# Side-chain substitutions in a minibinder against a cytosolic protein

The site on this target, a cytosolic protein or possibly one domain of it, posed a problem of mixed chemistry. A helix displaying valine and methionine lay beside a loop bearing histidine and two acidic residues, so a binder had to accommodate both nonpolar surface and charged groups that are costly to remove from water.

Target sequence: MSLFKNIFGHSETDKMVSKVNWKPLSDLGQLNEIKDLSHEKTVVIFKHSTRCSVSRMVLKQFENEYKLENKLALYFLDLLEHRDISNEIANSFGIVHQSPQLIVIQNGVAVYNASHESIDANDLGRFF

Starting minibinder, 63 residues: QNFPPKEERDAFVDLVLVEFFRLRSILRDDPNGKDAAEIRIGIAILRAMIKAMYDTEAYLARQ

Binder helix 1 initially spanned both the target helix around Val54 and Met57 and the loop from His116 to Asp120, while helix 2 met the loop. Each round tested one substitution in the working design, the best variant up to that point. All structures were predicted by computer, and all outcomes were calculated from the modelled interfaces rather than measured.

Round 1. Y54H was predicted to improve binding and was carried forward. Tyr54, on binder helix 2, had rested against target His116. Histidine preserved that contact and added a hydrogen bond to the same residue, which may have contributed to the gain.

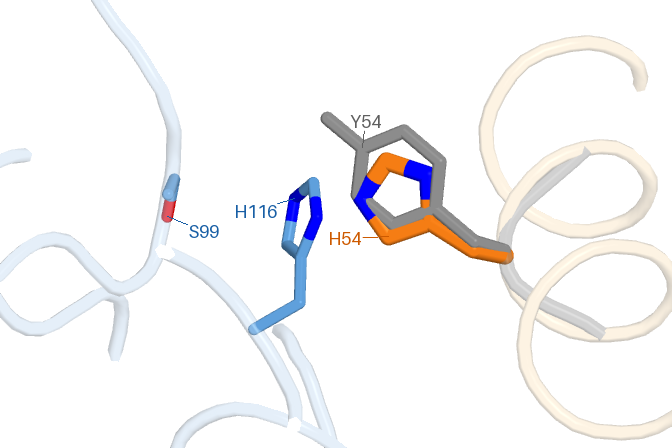
Y54H near target Ser99 and His116, with the old binder laid onto the new pose, the old side chain in gray, the new one in orange and target residues in blue. Throughout, dashed lines are the polar contacts of just the one model drawn; the text follows the consensus of the predictions, so the two can differ.

Round 2. R47H scored far below the working design. Arg47 on binder helix 2 had lain against target Glu117 and formed a salt bridge with it, whereas the shorter, mostly neutral histidine offered only a hydrogen bond. Contacts also shifted along helix 1, where Val13 lost touch with target Ser53 and Val54.

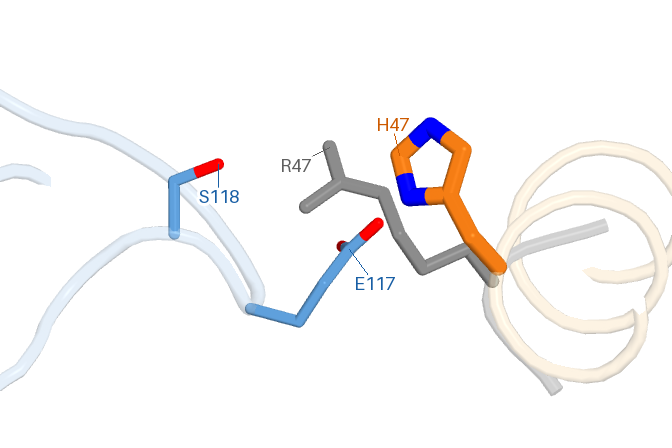
R47H with target Glu117 and Ser118.

Round 3. R47E underperformed in silico, so Arg47 stayed. Glutamate replaced the salt bridge with a like charge near target Glu117, and binder Arg24 lost its pairing with target Glu65. Both substitutions at position 47 suggested a preference for positive charge, although the contacts did not clearly explain why histidine fared worse.

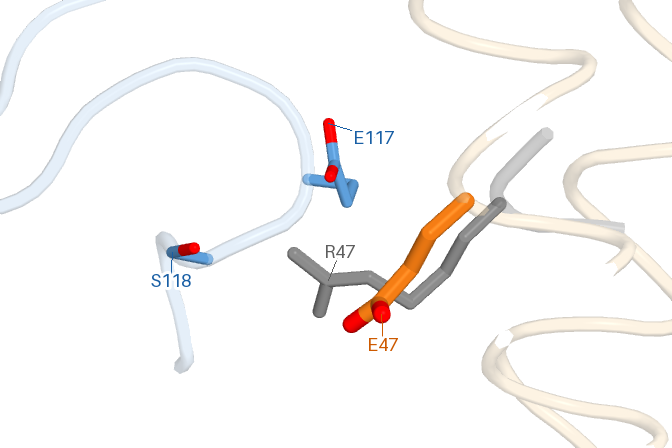
R47E with target Glu117 and Ser118.

Round 4. I41A was predicted to be neutral and was not retained. Neither isoleucine nor alanine at this helix 2 position made a persistent contact with the target.

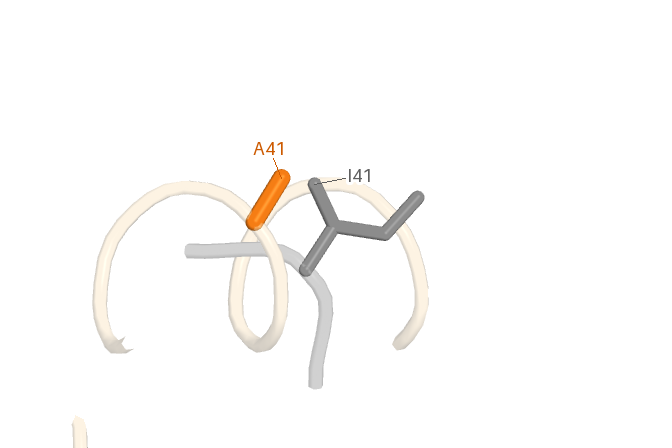
I41A, with no target residue near enough to be drawn.

Round 5. L15F scored about level with the working design and was set aside. Phenylalanine, like the original leucine on helix 1, did not consistently reach the target. Binder Asp10 lost its packing against target Ser53 at no evident cost.

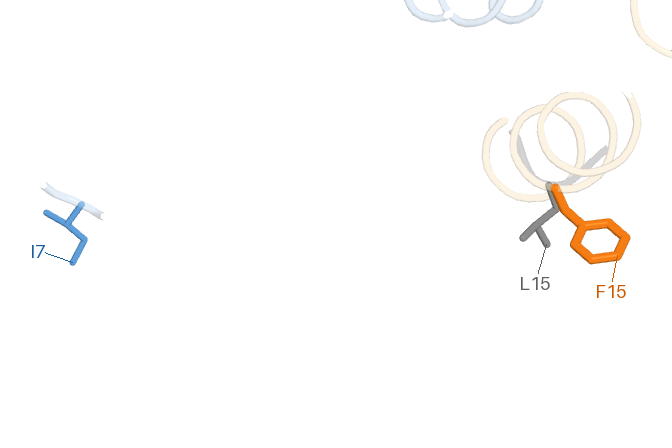
L15F with target Ile7.

Round 6. L15Y left predicted binding essentially unchanged, and Leu15 remained. Tyrosine found no lasting partner on the target either, suggesting that this position contributed little to the interface.

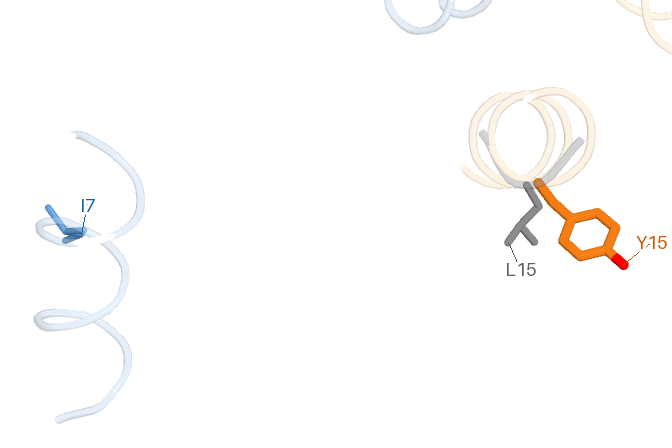
L15Y with target Ile7.

Round 7. V13T was neutral in silico and was not adopted. Threonine, whose branched shape resembles that of valine, touched the same target residues from helix 1, Ser53 and Val54. Its hydroxyl brought no apparent advantage.

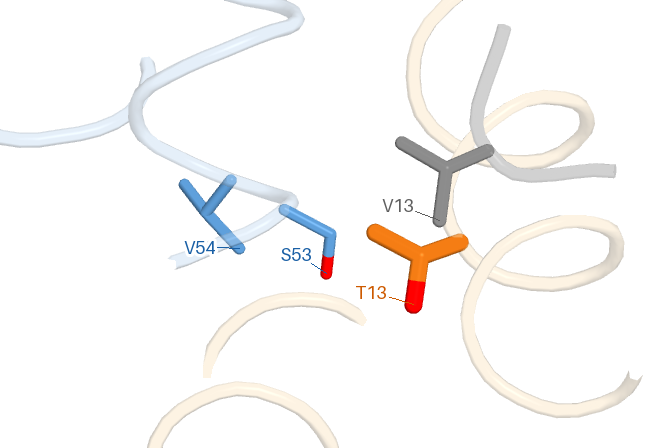
V13T with target Ser53 and Val54.

Round 8. M53H outperformed the working design in silico and was incorporated. Met53 on binder helix 2 had made no sustained target contact, and histidine only grazed target Val54. On helix 1, Asp14 replaced Asp10 as the hydrogen-bond partner of target Ser53, and Val13 lost contact with that serine. These small changes did not clearly account for the gain.

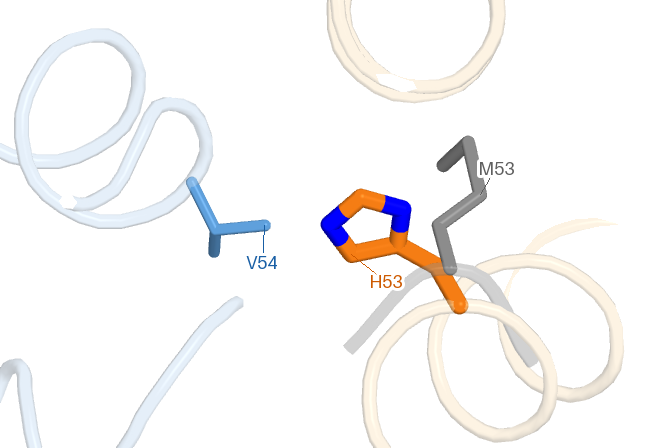
M53H with target Val54.

Round 9. F20N was predicted to impair binding severely and was rejected. The ring of Phe20 on binder helix 1 had pressed against target Glu117, which asparagine scarcely reached. Binder Phe21 also lost contact with target Met57, while binder Arg24 lost its bonds to target Glu65 and the Ile119 backbone. The ring may therefore have helped to seat its neighbours.

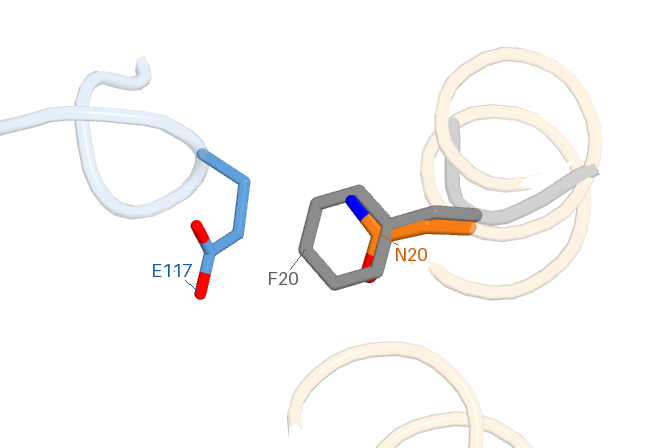
F20N with target Glu117.

Round 10. L17V scored below the working design, which kept its leucine. From helix 1, Leu17 had spanned target Val54 and Met57, but valine touched only Met57. The shorter side chain probably left this hydrophobic patch less well covered.

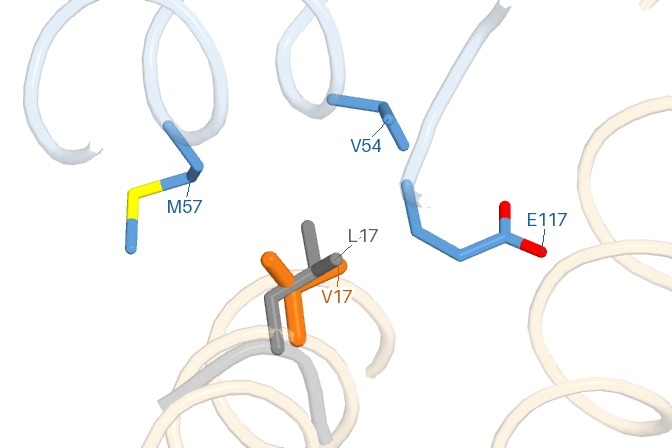
L17V with target Val54, Met57 and Glu117.

Round 11. I50H was predicted to be strongly deleterious and was discarded. Ile50 on binder helix 2 had sat against target Glu117. Histidine maintained that contact, hydrogen-bonded to the glutamate and reached target Val54, while binder Phe21 separated from target Met57. The contacts alone did not explain so large a penalty, though a polar ring may have fitted poorly in a space suited to an aliphatic group.

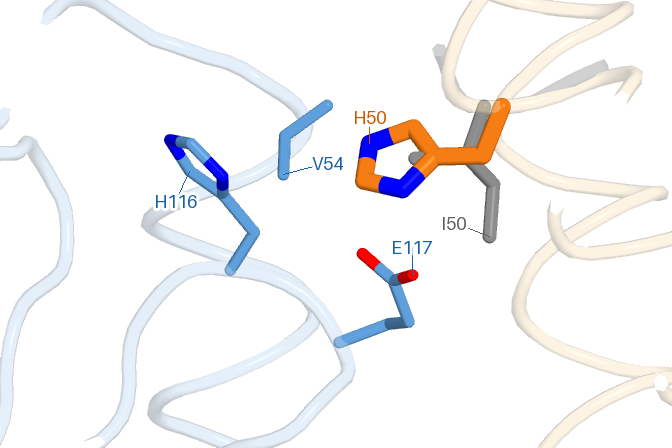
I50H with target Val54, His116 and Glu117.

Round 12. F21T was predicted to destabilize the complex substantially, and Phe21 was kept. This helix 1 residue had covered target Met57, Val58 and Gln61, of which threonine reached only Gln61. Binder Arg24 and Arg28 both lost their salt bridges to target Glu65, suggesting that the large ring supplied hydrophobic packing and also supported the nearby charge pairs.

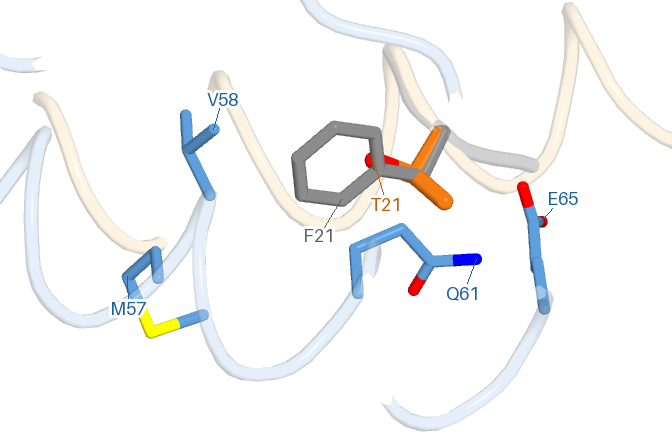
F21T with target Met57, Val58, Gln61 and Glu65.

Round 13. H54L scored above the working design and was carried forward. By this stage, binder His54 lay against target Val54 and His116 without the hydrogen bond seen in round 1. Leucine touched the same two residues, so the gain plausibly reflected a better nonpolar fit. A hydrogen bond was evidently not required here.

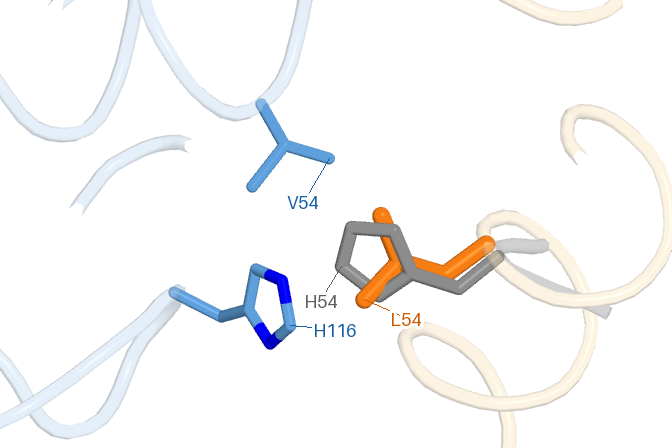
H54L with target Val54 and His116.

Round 14. D14E had no appreciable effect on predicted binding, so Asp14 stayed. Both acidic side chains on helix 1 hydrogen-bonded to target Ser53 and leaned against target Met57, and the extra methylene appeared to be tolerated.

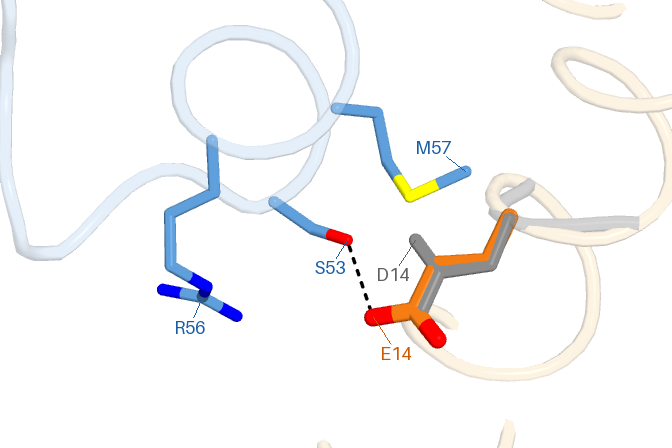
D14E with target Ser53, Arg56 and Met57.

Round 15. R24L was predicted to impair binding and was dropped. Arg24 on binder helix 1 had formed salt bridges with target Glu65 and Asp120, along with hydrogen bonds to the target backbone at Glu117 and Ile119. Leucine could make none of these bonds and had no stable target contact, the likely reason for the decline. Binder Phe21 also lost touch with target Met57.

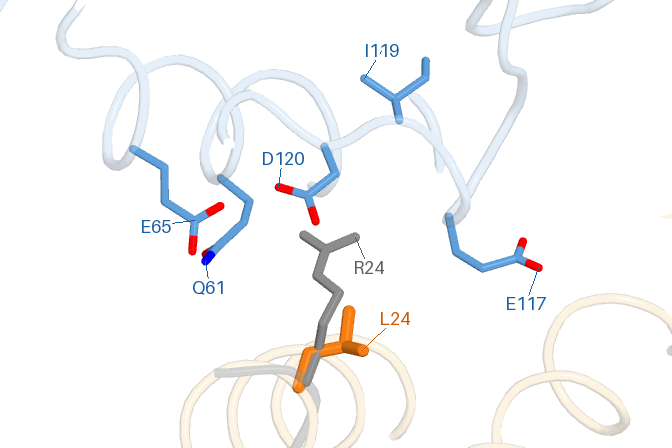
R24L with target Gln61, Glu65, Glu117, Ile119 and Asp120.

Round 16. F20H scored on a par with the working design and was not taken up. Histidine lay against target Glu117 as phenylalanine had, which, given the result with asparagine, suggested that a flat ring was the useful feature. The contact between binder Phe21 and target Met57 disappeared here too, so that loss alone was unlikely to explain the earlier penalties.

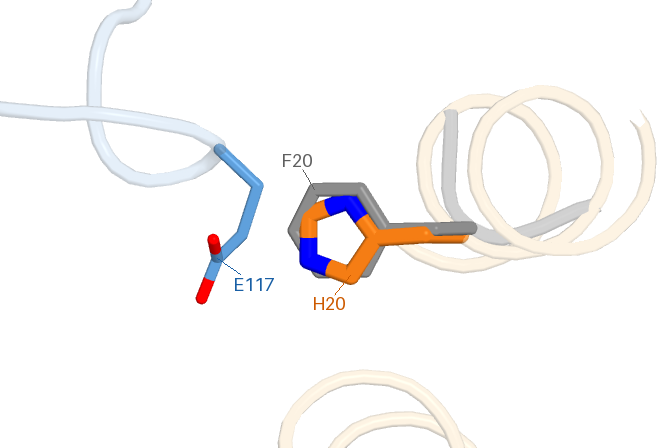
F20H with target Glu117.

The best design overall was the one obtained in round 13. It differed from the start by M53H and Y54L, the latter reached by way of histidine. It scored far above the starting design, and its interface was predicted with confidence.

Final minibinder: QNFPPKEERDAFVDLVLVEFFRLRSILRDDPNGKDAAEIRIGIAILRAMIKAHLDTEAYLARQ

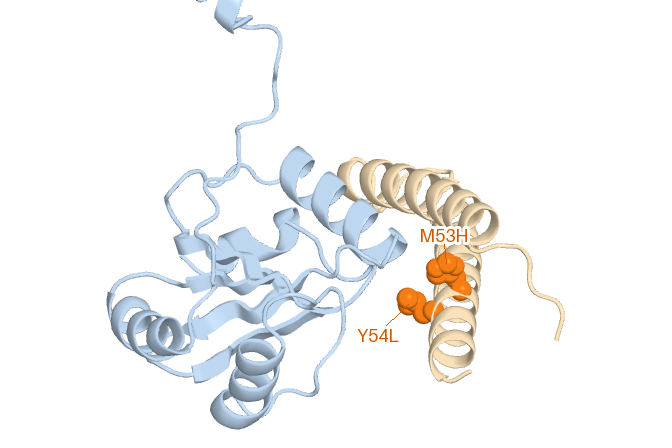
The whole final complex, with the target in pale blue, the binder in pale orange and the side chains that differ from the start as orange spheres.

Taken together, the predictions favored a binder that combined nonpolar packing with positive charges directed at the target's acidic residues. Against the target helix, they preferred the reach of leucine at binder position 17 and a large ring at position 21. Around target Glu117, they favored a ring at binder position 20, either phenylalanine or histidine, with isoleucine at 50 and arginine at 47. Binder Arg24 and Arg28 paired with target Glu65 and Asp120, although only Arg24 was tested. On helix 2, leucine was the best residue tried at position 54, and histidine was preferred to methionine at 53 for reasons that remained unclear.

The predictions disfavored replacing the packing residues at binder positions 17, 20 and 21 with short side chains, removing the positive charge at 24 or 47, and placing histidine at 50 despite its added contacts. Conservative substitutions at positions 13 and 14, and those outside the interface at 15 and 41, made little difference.